Researcher: The target is guanylate kinase from Pelosinus, possibly just one domain of it.

Target sequence: MFSIISFTGPSGSGKTTIQKYVGAAPIITFTSRKPRKSEVDGVHYHFTTRENILGMKEKGELLEVTEYSGNLYASNLKSIHEVIKNQQTRSIVVDVHGARELKKHFNERVLLVGVFASKDECRQRIYSRSDSNIEKRLYSYDEDVKGMLEICNLVIINSDENWLKNKKILDFWRKYFIEIS

Starting minibinder: DLDLDDDFFKPVVDPIEEEDGNVITTRTELETKKGKKLDFERRYFKDDGVYMYMFKIQNPDGDVKFLIILVSDDDEEYKKELLEIINNFVKNF

Structure prediction before any mutation:
């Protein structure tokens, strides 16, 4: 039985949206960003300091760490061990490096899922969100797809922003890969 | 019909199609432009409206890699995306 469902794939492929629909609660990760008005510590993130995250990295406690707009975002290995220990099922969005680390540390306890969309579709989705850094976010597209296909044996094509079509794929996946196993 | 572009992949053997209840299974072996062969299976789950594409490559040294791709039957533009995924899959193996 899988304890961790991971999603990886190129920017704009819809990883977070598919994560939300799957119904496995996300693993709460760490950030050095200050909470927004509607955010709650321990619910949306473990809000902490840049120094604490860097200390966790030096101790080898992190699955992955990334930086965005001067803030750190990190996934803690202990949190994943606790999911497995408590016989829970949780989800996580990771880049290819994080997916490799999940496989390395947890192997058969992790379902590695790729979320694919064409480069043009990813561009359109990023643009529709009024993101000014489209070129930067798509620079690594080819490398992201390559890495996704190297590590993930299950791929969902997210070719349409229409949730009714995605729901059909996700309902099938829950039926044949999660609930039966 | 395999829903694949004949310019990129050719069946090495005639496809075999079987129906078992709600599932239609198509099997063959495909060859890429560069002569690499892969096992192909497509299952259509009629009640769910979902295609499951399964590809398997085995290198002479015994390494095996497989890929499963899920596609909705009402996704009319999936062919281009499917070909992109398979080409990347084969290219990197």
């Amino acid at each position: 039985m899988f304890s961790i469902i991971s999603f990886t794939g190129p920017s704009g492929s819809g990883k977070t949206t598919i994560q939300k629909y799957v119904g496995a609660a996300p693993i709460i990760t760490f950030t050095s960003r200050k909470p927004r008005k509607s955010e709650v510590d321990g619910v949306h993130y473990h809000f902490t300091t840049r120094e604490n995250i860097l200390g966790m990295k030096e101790k080898g406690e992190l699955l992955e760490v990334t930086e965005y707009s001067g803030n750190l975002y990190a996934s803690n290995l202990k949190s994943i061990h606790e999911v497995i220990k408590n016989q829970q099922t949780r989800s996580i969005v990771v880049d290819v490096h994080g997916a490799r680390e999940l496989k390395k540390h947890f192997n058969e306890r992790v379902l590695l899922v790729g979320v694919f969309a064409s480069k043009d579709e990813c561009r359109q989705r990023i643009y529709s969100r009024s993101d000014s850094n489209i070129e930067k976010r798509l620079y690594s597209y080819d490398e992201d797809v390559k890495g996704m296909l190297e590590i993930c044996n299950l791929v969902i094509i997210n070719s349409d922003e229409n949730w009714l079509k995605n729901k059909k794929i996700l309902d099938f996946w829950r039926k044949y890969f999660i609930e039966i196993s | 019909d395999l829903d694949l572009d004949d310019d990129f992949f050719k069946p090495v053997v005639d496809p075999i199609e079987e129906e078992d209840g709600n599932v239609i299974t198509t099997r063959t072996e495909l060859e890429t432009k560069k002569g690499k062969k892969l096992d192909f299976e497509r299952r259509y789950f009629k009640d769910d409206g979902v295609y499951m594409y399964m590809f398997k490559i085995q290198n002479p040294d015994g390494d095996v890699k497989f890929l499963i791709i899920l596609v909705s039957d009402d996704d009319e533009e999936y062919k281009k995306e499917l070909l992109e995924i398979i080409n990347n899959f084969v290219k990197n193996f």

Every structure and binding effect discussed here is predicted by computation, not measured.

What does V50Y+E81M+E84S+N92E do to the binder?

Modeller: It is predicted to be strongly deleterious, with no reliable bound arrangement. On the binder, strand residue Val50 originally meets target Lys168, Ile169 and Phe172, while helix residues Glu81 and Glu84 touch target Phe116, and Asn92 touches target Lys146. Tyrosine may crowd the first site, but no substitution can be blamed individually.

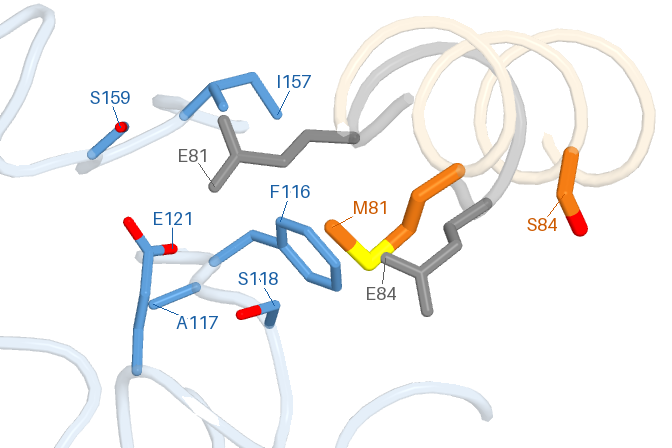
E81M and E84S near target Phe116, Glu121, Ile157 and Ser159, with old side chains gray, new ones orange and target residues blue. Throughout, dashed lines are the polar contacts of just the one model drawn; only those that persist from model to model count as bonds in the text.

Researcher: What about S72T, in the binder's sixth strand?

Modeller: That is predicted to be neutral, so the starting design remains the parent. Serine touches target Ile169, and threonine, one methyl larger, also reaches Lys165 and Lys168 without evident benefit.

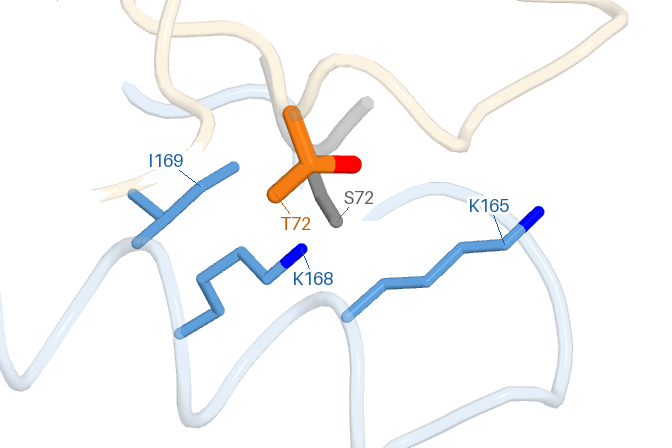
S72T beside target Lys165, Lys168 and Ile169.

Researcher: And I69M+L70W+S72D, along that same strand?

Modeller: This variant is predicted to diminish binding sharply, and no dependable complex emerges. In the parent, binder Ile69 rests against target Ile157. Binder Leu70 pairs its backbone with target Val155 and nestles among Leu154, Ile169 and Phe172. A bulky tryptophan there, or a charge beside Ile169, could disturb the fit.

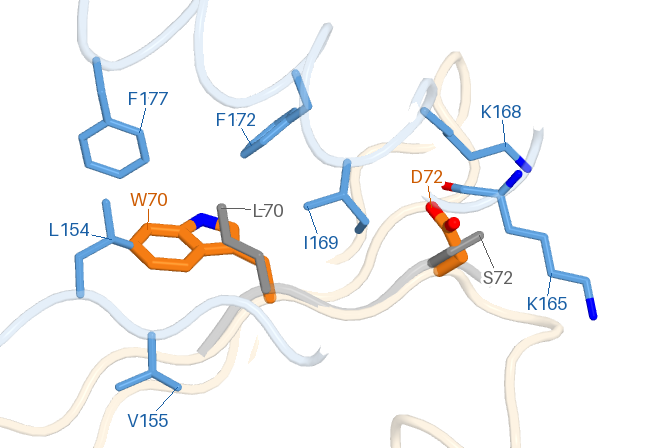
L70W and S72D, laid onto the parent's pose, near target Leu154, Val155, Ile169 and Phe172.

Researcher: How does E84Q+N88S fare in the helix?

Modeller: The pair is predicted to be harmless, though no improvement, and is left behind. Binder Gln84 retains the contact with target Phe116, suggesting that the negative charge is dispensable. Ser88 only grazes target Leu149, which asparagine contacted.

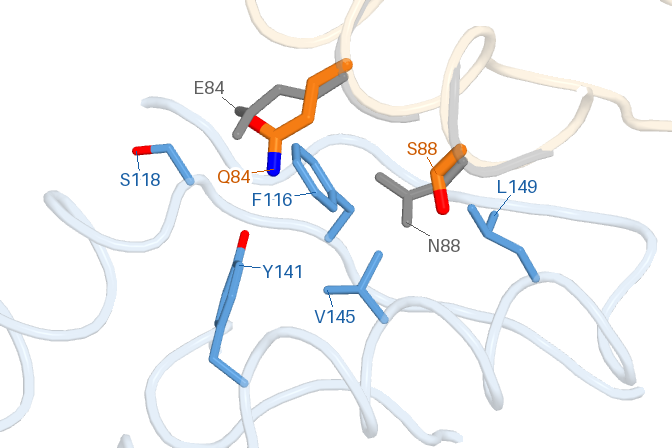
E84Q and N88S near target Phe116, Val145 and Leu149.

Researcher: What happens with K65R+N88R?

Modeller: It is predicted to boost binding and becomes the parent. Binder Arg65, on the sixth strand, keeps lysine's hydrogen bond to the target's Leu149 backbone and adds one to Glu150's. Binder Arg88 trades Leu149 for Val145 and forms a salt bridge with target Asp142. Long, positive side chains plausibly suit this acidic stretch, though either substitution could be responsible.

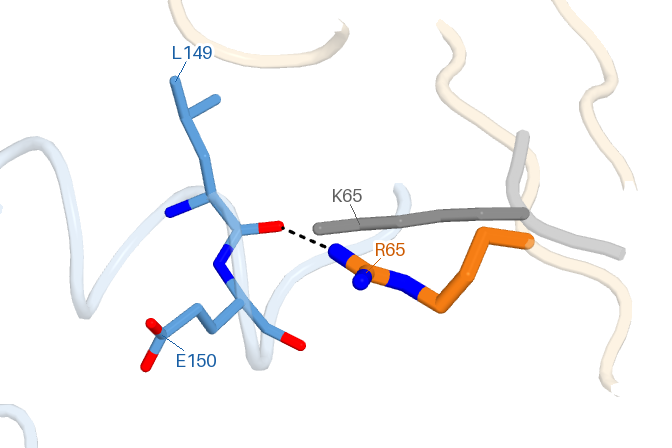
K65R with target Leu149 and Glu150.

Researcher: What does V71A do in the sixth strand?

Modeller: The substitution is predicted to be beneficial and is carried forward. Valine and alanine both merely brush target Ile157 and Ile169, so local contacts do not explain it. Elsewhere, binder Asp74 gains contact with target Lys168, and binder Glu81 with target Ser159, perhaps reflecting a small resettling.

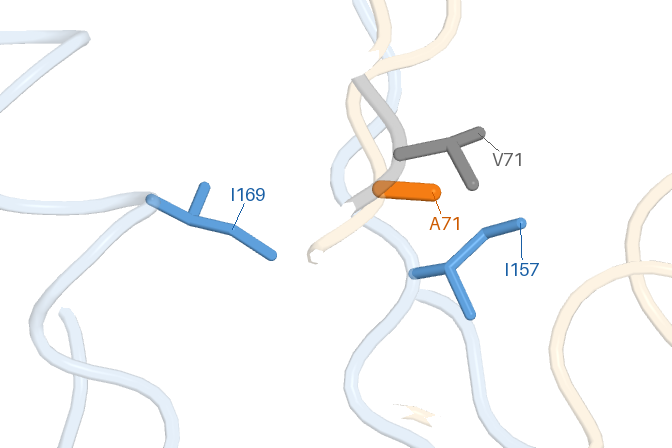
V71A near target Ile157 and Ile169.

Researcher: How about E81T+I85T in the helix?

Modeller: Together they are predicted to be harmful, so the parent stands. Binder Thr81 still touches target Phe116 and Ile157 but loses glutamate's hydrogen bond to Ser159. Binder Ile85 sits against target Phe116, Leu149 and Ile157, which threonine hardly reaches. That oily patch may be a poor home for a hydroxyl.

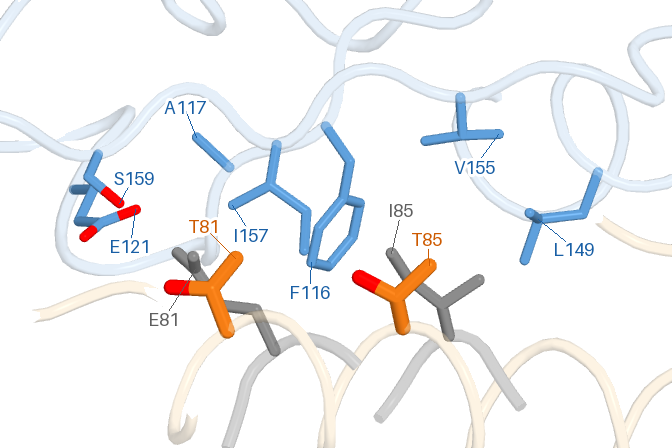
E81T and I85T facing target Phe116, Leu149, Ile157 and Ser159.

Researcher: And F55I+E81N+I85V+N92L?

Modeller: This set is predicted to be helpful, and all four enter the parent. Binder Asn81 hydrogen-bonds to target Glu121 in place of Ser159, removing an acid from beside an acid. Leu92 exchanges a hydrogen bond to the target's Lys146 backbone for nonpolar contact with Lys146 and Leu149. These gains may outweigh binder Val85 retaining only target Phe116, and binder Arg65 losing its bond to target Leu149. Binder strand position 55 makes no lasting contact either way.

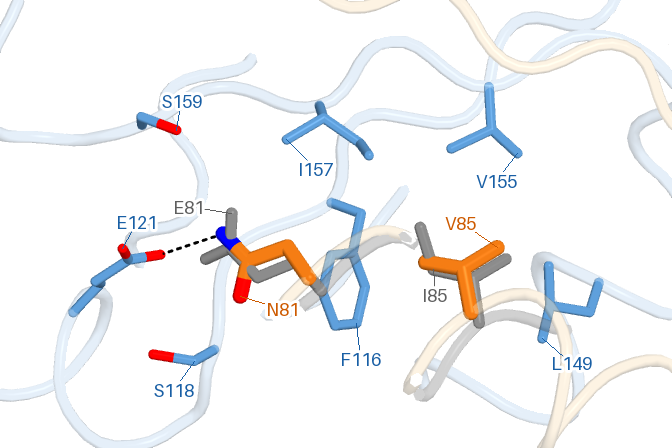
E81N and I85V near target Phe116, Glu121, Leu149 and Ile157.

Researcher: What comes of I69A+E84K?

Modeller: It is predicted to be very harmful and is discarded. Binder Ala69 scarcely reaches target Ile157, where isoleucine made firm contact, while Lys84 still touches target Phe116. Lost hydrophobic contact is a reasonable suspect, but the charge reversal could also matter.

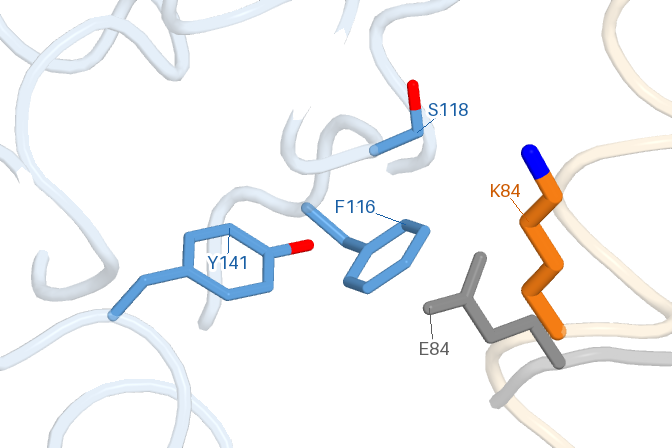
E84K beside target Phe116, Ser118 and Tyr141.

Researcher: What about M52I+S72G+L82V?

Modeller: These are predicted to boost binding, making a new parent. In the fifth strand, binder Ile52 keeps target Phe172 and swaps Phe177 for Tyr176. Gly72 gives up serine's contacts with target Lys165 and Ile169, and helix position 82 stays marginal. Binder Tyr78 now meets target Ile157 and Ser159, while binder Asp73 loses its salt bridge to target Lys168. Smaller residues may let the helix settle differently, though the credit cannot be divided.

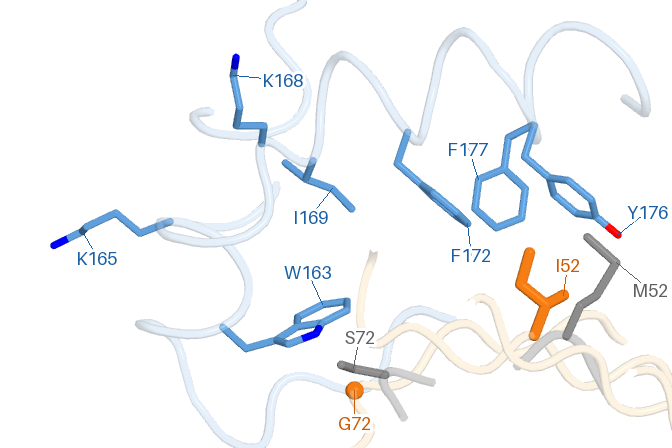
M52I and S72G near target Trp163, Ile169, Phe172 and Tyr176.

Researcher: How does I68V+Y78I+L92N turn out?

Modeller: The combination is predicted to be severely deleterious, leaving no trustworthy binding mode. In the parent, binder Ile68 pairs with the target's strand and touches Leu154. Binder Tyr78 spans target Ile157, Ser159, Asp160 and Trp163, hydrogen-bonding to the Asp160 backbone, which isoleucine's side chain cannot do. Asn92 also removes a nonpolar partner for target Leu149, so several supports may weaken at once.

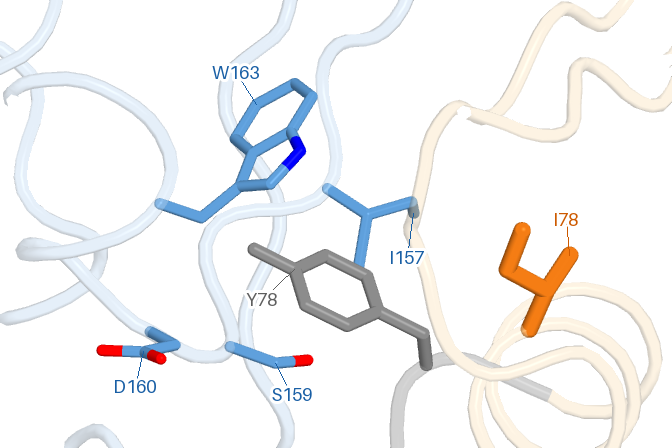
Y78I, laid onto the parent's pose, near target Ile157, Ser159, Asp160 and Trp163.

Researcher: And R43L+F45Q+L67F+E77R?

Modeller: Binding is predicted to diminish greatly, so none is kept. In the binder's fourth strand, Leu43 loses arginine's hydrogen bond to target Tyr176, and Gln45 loses phenylalanine's contact with that ring. Binder Phe67 retains target Val155 but not Leu149 or Asn153. Helix residue Arg77 gains salt bridges to target Glu121 and Asp160, apparently too little compensation.

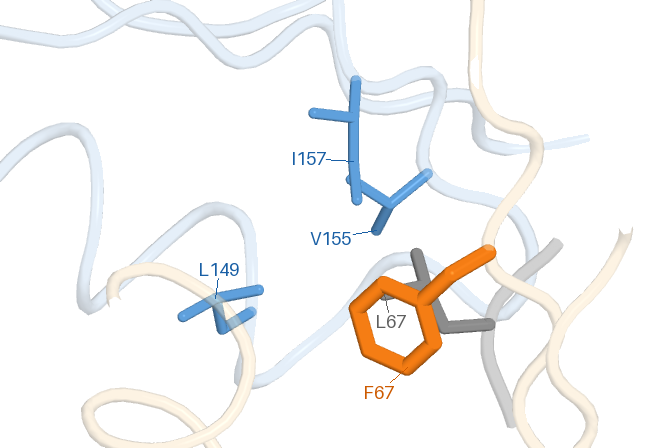
L67F near target Leu149, Val155 and Ile157, with the old binder laid onto the new pose.

Researcher: What does I68Y+Y78M+V85I+F89G do?

Modeller: It is predicted to be deleterious, and the parent is unchanged. Binder Tyr68 preserves strand pairing and Ile85 adds target Ile157, but Met78 keeps only Ile157 of tyrosine's partners. Binder Phe66 also loses its hold on target Asn153. Position 89 hardly meets the target, although glycine could destabilize the binder's helix.

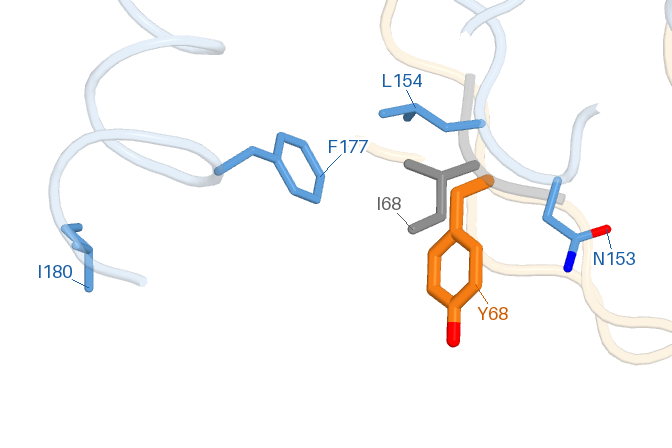
I68Y near target Asn153, Leu154, Phe177 and Ile180.

Researcher: What about D73I, in a binder loop?

Modeller: That is predicted to be harmful and is dropped. Neither residue consistently touches the target, and binder Asp75 even gains a salt bridge with target Lys165. The contacts leave this result unexplained.

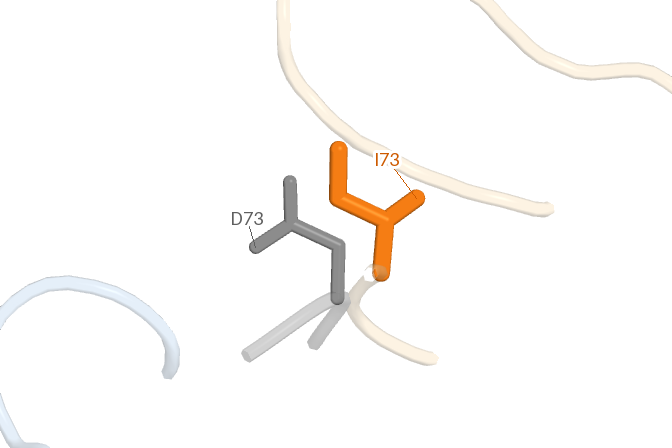
D73I, with no target residue close enough to be drawn.

Researcher: And I69V?

Modeller: It is predicted to be neutral, and the parent keeps isoleucine. Valine still rests against target Ile157, so a branched hydrophobic side chain one carbon smaller seems sufficient.

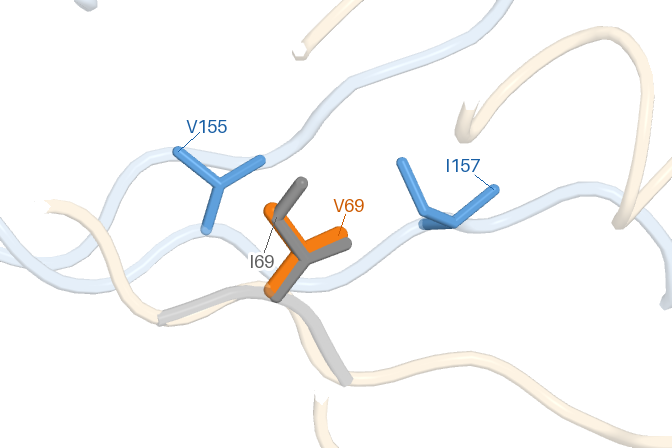
I69V beside target Val155 and Ile157.

Researcher: How does V85W fare?

Modeller: This substitution alone is predicted to be highly deleterious, with no credible bound structure. Binder Val85 lies against target Phe116, and tryptophan probably cannot fit between the helix and that surface.

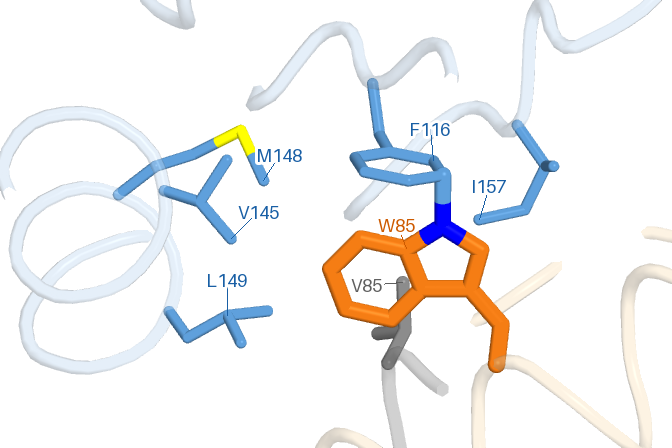
V85W near target Phe116, Val145, Leu149 and Ile157.

Researcher: Which design is best overall?

Modeller: The one carrying M52I+F55I+K65R+V71A+S72G+E81N+L82V+I85V+N88R+N92L is predicted to bind far better than the start, with a confidently modelled interface.

Final sequence: DLDLDDDFFKPVVDPIEEEDGNVITTRTELETKKGKKLDFERRYFKDDGVYIYMIKIQNPDGDVRFLIILAGDDDEEYKKNVLEVINRFVKLF

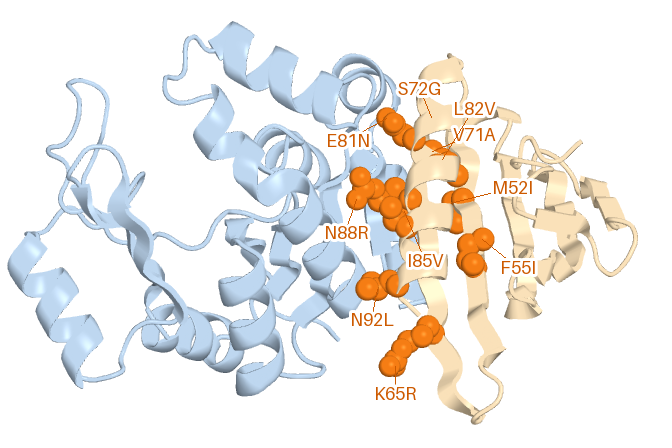
The final complex, with the target pale blue, the binder pale orange and side chains that differ from the start as orange spheres.

Researcher: So what does this target want from a binder?

Modeller: The predictions favor a strand whose backbone, at binder positions 66, 68 and 70, hydrogen-bonds along target Asn153 to Ile157. Medium-sized hydrophobic side chains suit positions 67 to 70, with isoleucine or valine at 69 and small residues at 71 and 72. Binder Arg43, Phe45, Val50 and Ile52 cover the target's aromatic patch around Phe172 and Tyr176.

On the binder's helix, they favor Tyr78 reaching target Asp160 and Trp163, an uncharged hydrogen-bonding residue at 81 near target Glu121, and a compact hydrophobic one at 85 against target Phe116. Arginine at 88 complements target Asp142, and leucine at 92 covers target Leu149.

The clearest things to avoid are tryptophan at 85 and isoleucine at 73. Alanine at 69, added bulk at 50, 67 or 70, and loss of the rings at 45 or 78 also look unfavorable, though each appears only alongside other substitutions.